# Fitting a minibinder to the loops of a bacterial hydrolase

The site on this bacterial alpha/beta hydrolase posed a mixed chemical problem. Much of it was made of loops, where histidines, charged side chains and exposed backbone sat beside hydrophobic patches. A helical, 70-residue minibinder had to cover the greasy parts while leaving the polar groups with suitable partners.

Target sequence: MAEMITLDIAGYHGERVPNTFWRQEKEAEHIAVILPGIGYTCQMPLLFYATRVLQDQGADVLWVEYNQRADFKAQAGAELAQLLNADVGAACQAVLTQRKYRQITIIGKSLGTLAMGALLTTDPRLAQAKAVWLTPLLSRAALCAQIISYGRRSLLVIGTADGHYDPAPLAEIQTATHSELLVIAGANHGMEIAGDVLQSLRAMEQIMQALQTFLSTE

Starting binder: MYDYDVEELRARFAEAYERIDDNPELRERFDRIFGEVLQRLSEDEPLTPSELMDAYDLFDIFMLLEMGVN

Computed backbone of the complex, before any changes:
């Protein structure tokens, strides 16, 4: 049974970071931090079901809802990067003082994968984290370099109809990090197979099965 | 999220091309991300609502991260 809480997190420019903290009633040894996209919220299917997978395994889950800030889309370029780094860094600090966690999982969707790339390569508290990259922005060479530089085996999920899909950097990442790649034929950046809701649901099942397996692997 | 039609998407693509005209790297990246959408628009093929929303999401990401339009 998980309780829904809002944490008091001071992020970018000292402003409060919108968030939802799903705290297990019993002491949890696992914390997962969920990083949404621009318009892809934590309530949308990929992140909602990822949260359920984590909760079924007894994890606490923090939704870092920076995309709910009133001024979110007013930030661009370097300012947006600064906002993401500040909010996500502050959120990680806040949850790591809530309980003593033995396992940390970071899941980023789209824009959230940029915050992951920067944070996982610079924050020693996350050196042992499990990373899940959902629809990563692979057209950005800097992100691909950060995934490789982080170096740990990860789970990457992307569709062949996603504008950021590129098999060359995916192969490079797999070779360098031994990461699991789940490439969904026909899925777009929203992880939908256009015009085929049932195949989209089957893709979602495949993704959640891969996530369950990844989280259970030592 | 705004509700946009195909003609608004065309207008946004045209504006973006004008802004990246002198930047071959950004032009190449834009063409790679949006290549299938651009081809379908040039052939007047319809986009499903999911495809249209996806194109707008990718465009918002590109403009915010690559163009610094604010």
């Amino acid at each position: 049974m998980a309780e829904m809480i809002t944490l008091d997190i001071a992020g970018y420019h000292g402003e409060r970071v919108p968030n939802t903290f799903w705290r297990q009633e019993k002491e949890a040894e696992h914390i997962a931090v969920i990083l949404p996209g621009i318009g892809y919220t934590c309530q949308m299917p990929l992140l909602f079901y990822a949260t359920r997978v984590l909760q079924d395994q007894g994890a606490d889950v923090l939704w870092v809802e920076y995309n709910q800030r009133a001024d979110f889309k007013a930030q661009a370029g370097a300012e947006l990067a600064q906002l993401l780094n500040a909010d996500v860094g502050a959120a990680c600090q806040a949850v790591l003082t809530q309980r003593k966690y033995r396992q940390i999982t970071i899941i980023g969707k789209s824009l959230g994968t940029l915050a992951m790339g920067a944070l996982l390569t610079t924050d020693p508290r996350l050196a042992q984290a499990k990373a899940v990259w959902l629809t990563p922005l692979l057209s950005r060479a800097a992100l691909c370099a950060q995934i490789i530089s982080y170096g740990r085996r990860s789970l990457l999920v992307i569709g062949t109809a996603d504008g950021h899909y590129d098999p060359a950097p995916l192969a490079e990442i797999q070779t360098a990090t031994h990461s699991e790649l789940l490439v969904i034929a026909g899925a777009n950046h929203g992880m939908e197979i256009a015009g085929d809701v049932l195949q989209s649901l089957r893709a979602m099942e495949q993704i959640m099965q891969a996530l369950q397996t990844f989280l259970s692997t030592e | 999220m705004y509700d946009y039609d195909v003609e608004e998407l065309r207008a946004r693509f045209a504006e973006a091309y004008e802004r990246i005209d002198d930047n071959p790297e950004l032009r190449e990246r834009f063409d790679r991300i949006f290549g299938e959408v651009l081809q379908r628009l040039s052939e007047d093929e319809p986009l499903t609502p999911s495809e249209l929303m996806d194109a707008y999401d990718l465009f918002d990401i590109f403009m915010l991260l690559e163009m610094g339009v604010n």

The binder's third helix supplied most of the interface, with help from the second. In each round, a script made one or more replacements in the reference, meaning the best design so far. All structures and outcomes here were computed predictions, and none was measured at the bench.

## Helix 2 and the neighbouring histidines

Round 1 tried R29K, which the prediction placed above the starting design. On helix 2, the binder's Arg29 had rested against the target's Ser139, close to the like charge of target Arg140. Lysine gave up the serine contact and kept the positive charge nearby, so the contacts did not explain the gain. R29K was carried forward.

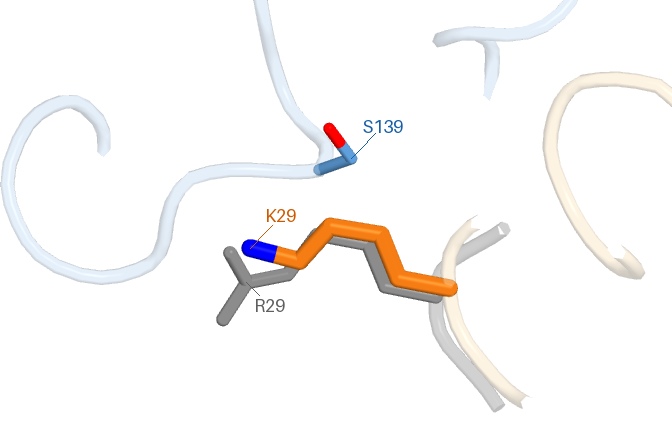
R29K beside target Ser139, with the old side chain in gray, the new one in orange and the target's residues in blue. These views use one predicted model apiece and draw its polar contacts as dashes; only those that persist from model to model count as bonds in the text.

Round 2 combined I33Q and L58Q, and predicted engagement with the target faded sharply. The binder's Ile33 had lain against target Ser139, Gly163 and His164, while Leu58 on helix 3 met target His189. With two glutamines, the binder could no longer be placed reliably. Polar amides probably made poor substitutes for hydrophobic packing, although this round could not divide the blame.

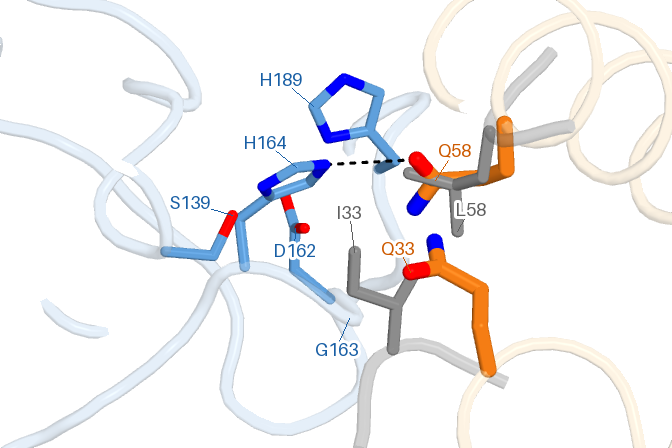
I33Q and L58Q with target Ser139, Gly163, His164 and His189.

Once R32K was in the sequence in round 3, predicted affinity was essentially unchanged. Arg32 on helix 2 had only grazed the target's Gly163, Tyr165 and Asp166, whereas lysine formed a salt bridge with Asp166. Charge pairs at the rim of an interface compete with water, which may be why this one added little. The reference kept arginine.

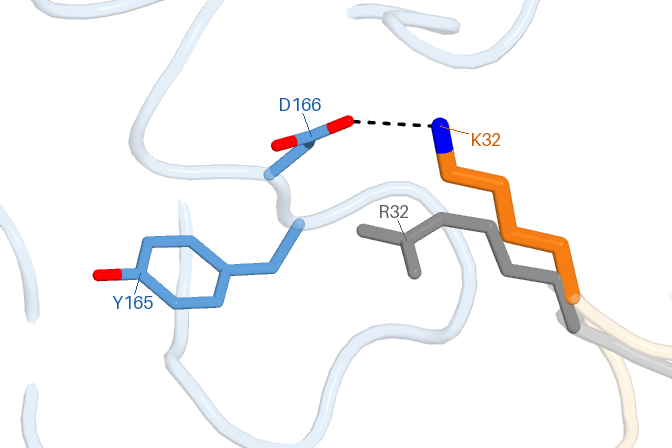
R32K near target Tyr165 and Asp166.

## Along helix 3 and the loop before it

Relative to the reference, D54Y in round 4 made the modelled interaction stronger. The binder's Asp54 had touched target Asn188 and His189 and hydrogen-bonded to the backbone of His189 and Gly190. Tyrosine traded those bonds for packing against the target's Tyr40, His189 and Gly190. Elsewhere, binder Thr48 reached target Ala194, and binder Ile61 left target Leu137. An aromatic ring plausibly covered this surface better, without the cost of stripping water from a carboxylate. D54Y joined the reference.

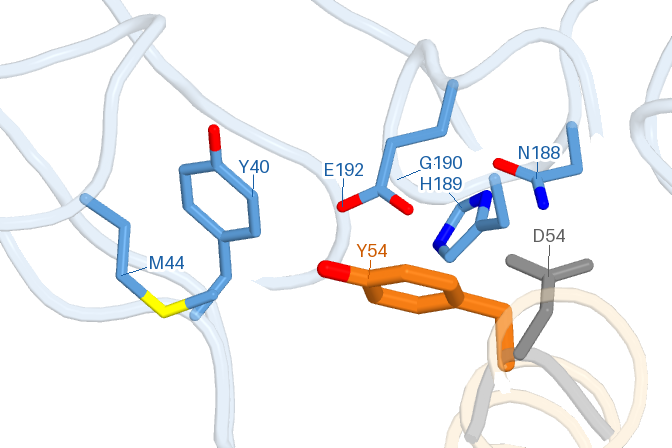
D54Y among target Tyr40, Asn188, His189 and Gly190.

With I61W in round 5, the binder was expected to bind far less tightly. Its Ile61 had fitted against target Ile38, but tryptophan lay against Leu137, Arg140 and His164 instead. Although binder Tyr54 and Asp57 gained hydrogen bonds, Ile33 lost target His164, Leu65 lost target Arg140, and Arg32 lost a salt bridge it had by then formed with target Asp166. The bulky indole seemed to unsettle its neighbours, and isoleucine stayed.

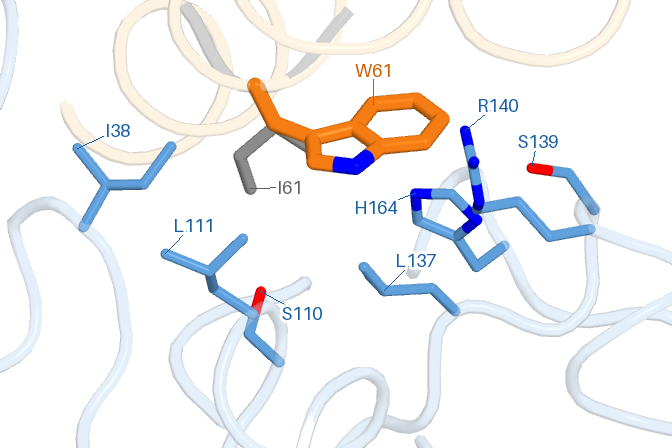
I61W with target Ile38, Leu137, Arg140 and His164.

Round 6 introduced T48N, which was computed to be about level with the reference. In the loop before helix 3, both threonine and asparagine touched target Ala194, suggesting that either small polar residue would serve. New contacts from binder Ser50 to target Ala194 and from binder Leu64 to target Ala76 brought no clear benefit, so Thr48 remained.

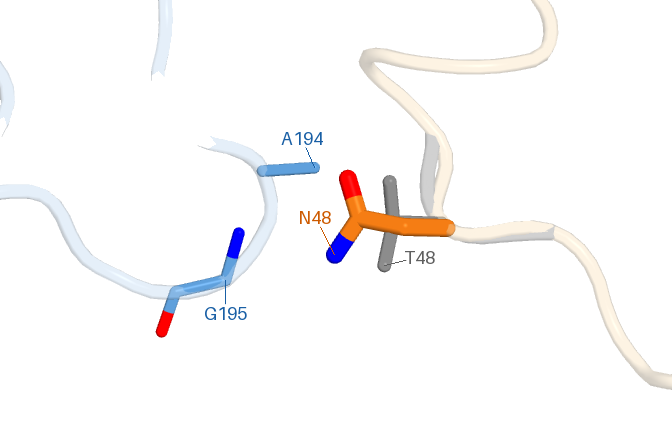
T48N beside target Ala194 and Gly195.

Round 7 paired L64F with E66D, and the variant's engagement was predicted to weaken. Phenylalanine kept the backbone hydrogen bond from binder position 64 to target Gly77 and added packing against the target's Ile38, Lys73 and Leu80. Aspartate kept the salt bridge from position 66 to target Arg140. Farther away, the binder gained contacts with target Met44 and Glu192 but lost links to Asp166, Asn188 and Ala194. The larger ring or the shorter acid may have shifted the helix, and neither was kept.

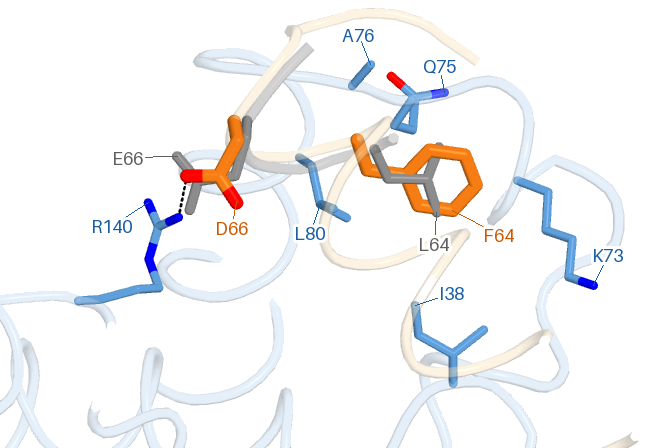
L64F and E66D with target Ile38, Lys73, Leu80 and Arg140.

Once D60P was introduced in round 8, computed affinity fell steeply. The binder's Asp60 had formed a salt bridge with target Lys73, and the proline variant had no dependable bound arrangement. Proline removed the charge, and it also lacks the backbone NH that holds a helix together. Either effect could have mattered, and Asp60 was retained.

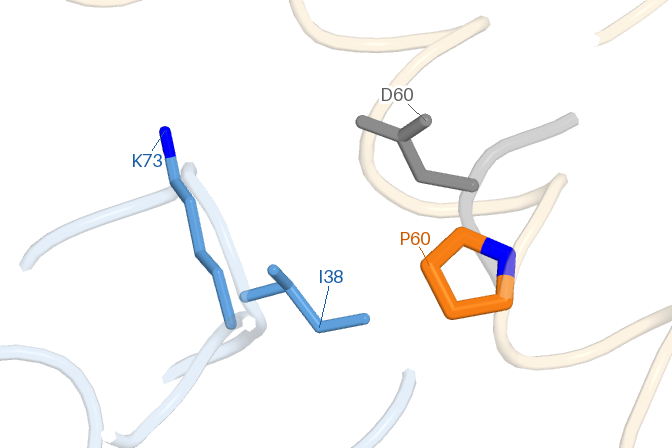
D60P near target Ile38 and Lys73.

## The chain termini and the rim

Compared with the reference, D3G in round 9 left the predicted interaction neither clearly stronger nor weaker. Neither residue made a lasting target contact from the binder's N-terminal loop. The salt bridge between binder Arg32 and target Asp166 disappeared at no apparent cost. Glycine was not adopted.

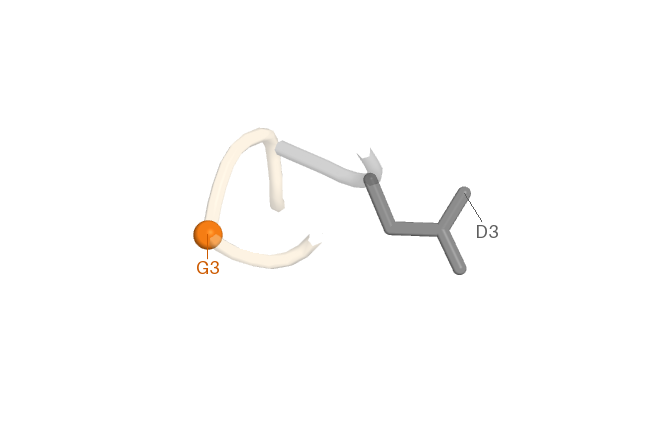
D3G, with the old binder laid onto the new pose and no target residue close enough to draw.

With R32A in round 10, the binder was expected to hold on about as tightly. Alanine gave up the salt bridge to target Asp166 and merely brushed Gly163. The reference was unchanged, but this was more direct evidence that the charge pair contributed little.

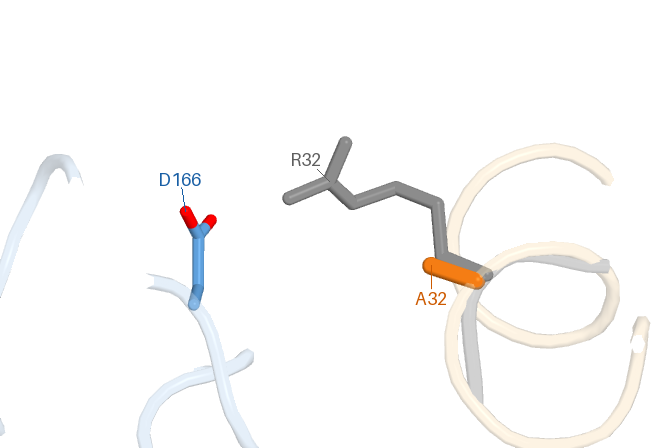
R32A beside target Asp166.

Round 11 made N70W, and the prediction put it below the reference. The binder's C-terminal Asn70 had hydrogen-bonded to the backbone of target Lys73 and Ala74, while tryptophan found no stable contact. The small amide probably tethered the tail in a way the large ring could not, and it was retained.

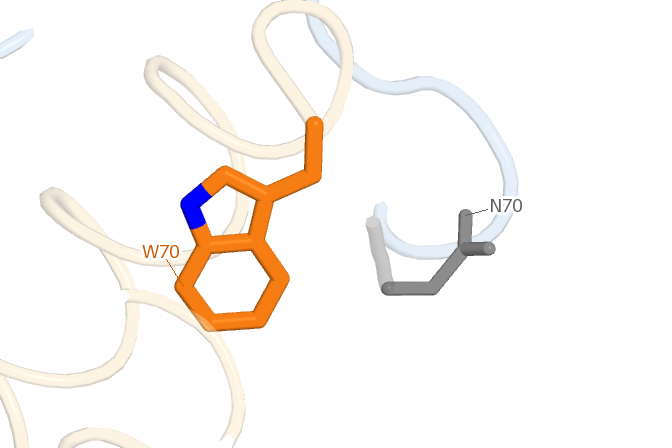
N70W, with the old binder overlaid on the new pose and no target residue near enough to show.

## Around the target's His164 and His189

In round 12, the I33A variant's modelled engagement dropped sharply. Trimming the side chain that had covered target Ser139, Gly163 and His164 left the binder without a convincing placement. Because alanine introduced no polar group, the result suggested that this spot needed isoleucine's nonpolar bulk. Ile33 stayed.

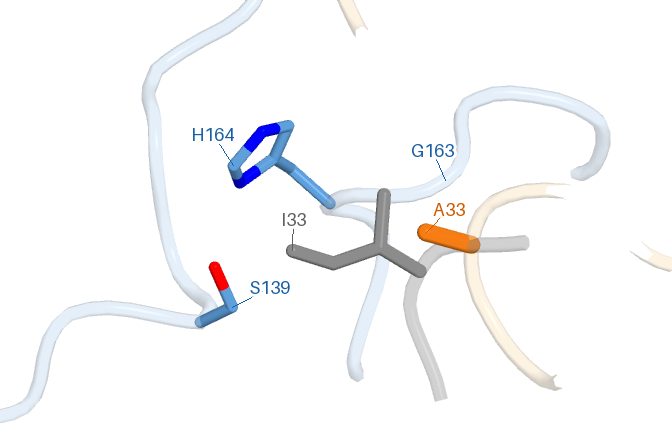
I33A with target Ser139, Gly163 and His164.

Once L58K was in place in round 13, predicted affinity was much lower. Binder Leu58 had leaned on target His189, and with lysine no trustworthy complex emerged. Burying a charge at a packing position was the likely penalty, even with target Asp162 in the vicinity. The replacement was discarded.

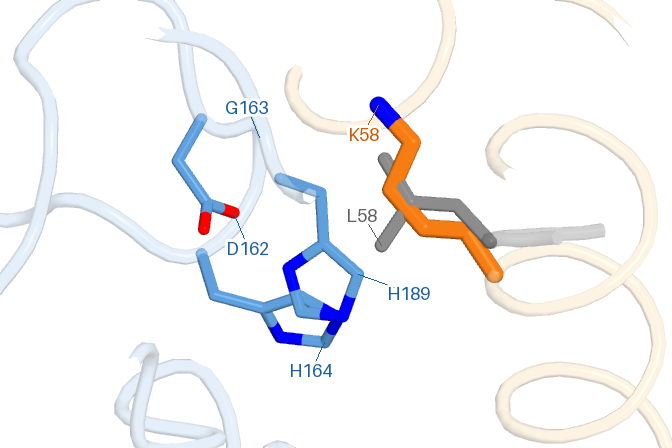
L58K near target Asp162, His164 and His189.

Round 14 retried R32K against the newer reference, and the modelled interaction was again about equally strong. This time arginine already bridged to target Asp166. Lysine preserved that bridge and added some packing on the same residue, consistent with a tolerant position. Arg32 remained.

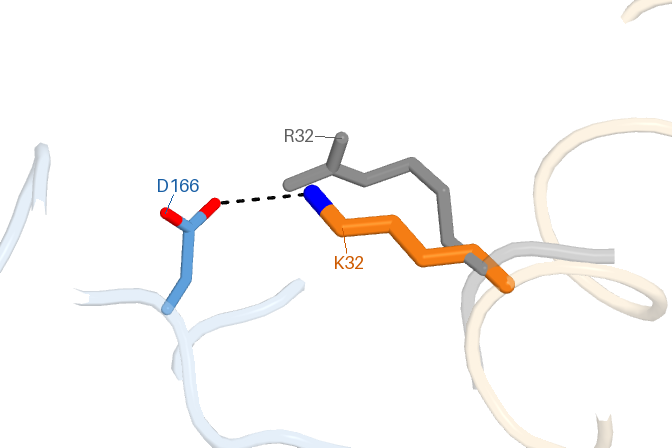
R32K next to target Asp166.

## The target's Gly39 loop

With F13L and M53Y in round 15, the binder was expected to bind more tightly. Position 13 on helix 1 had no persistent target contact before or after. On helix 3, Met53 had only skimmed target Met44, whereas tyrosine hydrogen-bonded to the backbone of target Gly39. Binder Asp57 also bonded to that backbone, while Lys29 gained contact with target Ser139 and Leu64 with target Ala76. The new hydrogen bonds offered a plausible explanation, but F13L might have helped by adjusting the binder's own packing. Both replacements were carried forward.

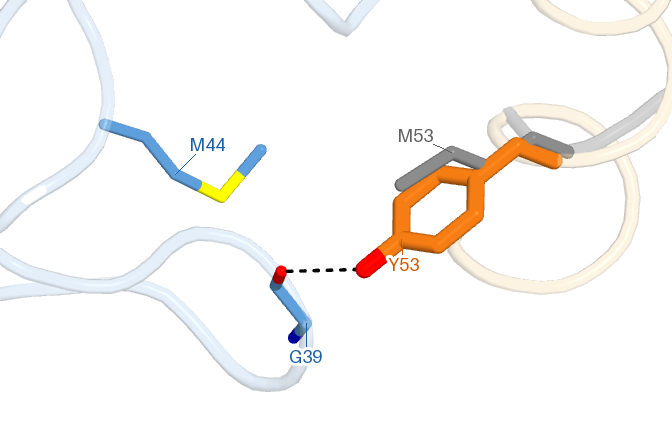
M53Y with target Gly39 and Met44.

Round 16 combined D57E and L58N, which the prediction ranked below the reference. Binder Glu57 still bonded to the backbone of target Gly39, and Asn58 still touched target His189, but Tyr53 lost its bond to Gly39. The longer acid may have displaced the tyrosine, or asparagine may have been too polar for a position where glutamine and lysine had also accompanied losses. The two effects could not be separated, and the pair was dropped.

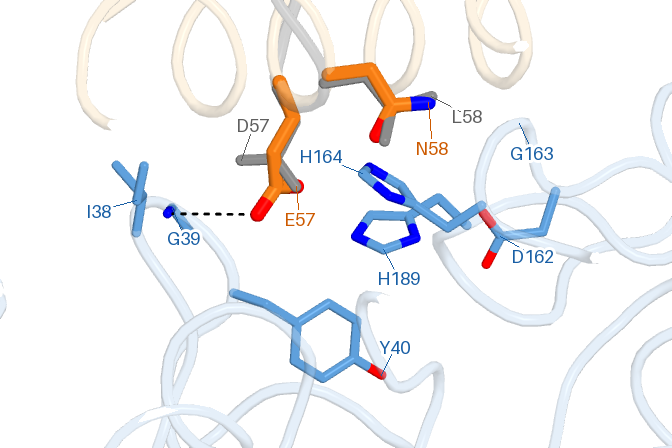
D57E and L58N with target Gly39, Tyr40, His164 and His189.

## What the target wanted from a binder

The best design came from round 15 and carried F13L, R29K, M53Y and D54Y. It was predicted to be far better than the start, with a confidently modelled interface.

Final sequence: MYDYDVEELRARLAEAYERIDDNPELREKFDRIFGEVLQRLSEDEPLTPSELYYAYDLFDIFMLLEMGVN

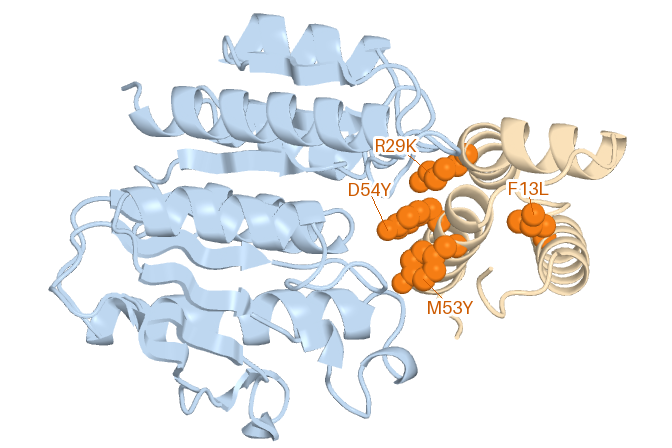
The whole final complex, with the target in pale blue, the binder in pale orange and the side chains that differ from the start as orange spheres.

The predictions favored medium-sized hydrophobic side chains at the heart of the interface: binder Ile33 against target Ser139, Gly163 and His164, Leu58 against target His189, and Ile61 against target Ile38. Binder Leu64 and Leu65 extended that surface toward target Leu80, though neither was tested alone. An aromatic ring was preferred to aspartate at binder position 54, beside target Tyr40 and His189. Tyr53, which arrived together with Leu13, offered a hydrogen bond to the backbone of target Gly39.

Around that core, the predictions favored keeping binder Asp60 opposite target Lys73 and a small amide at position 70, and they preferred lysine at 29 for reasons the contacts left unclear. The best design also kept binder Glu66 paired with target Arg140, and Ser50 bonded to target Asn188 and Glu192. Binder positions 3, 32 and 48 tolerated the replacements tried. The changes to avoid were shrinking Ile33, putting charged or polar groups in the hydrophobic core, placing tryptophan at 61 or 70, combining Phe64 with Asp66, and introducing proline in the middle of helix 3.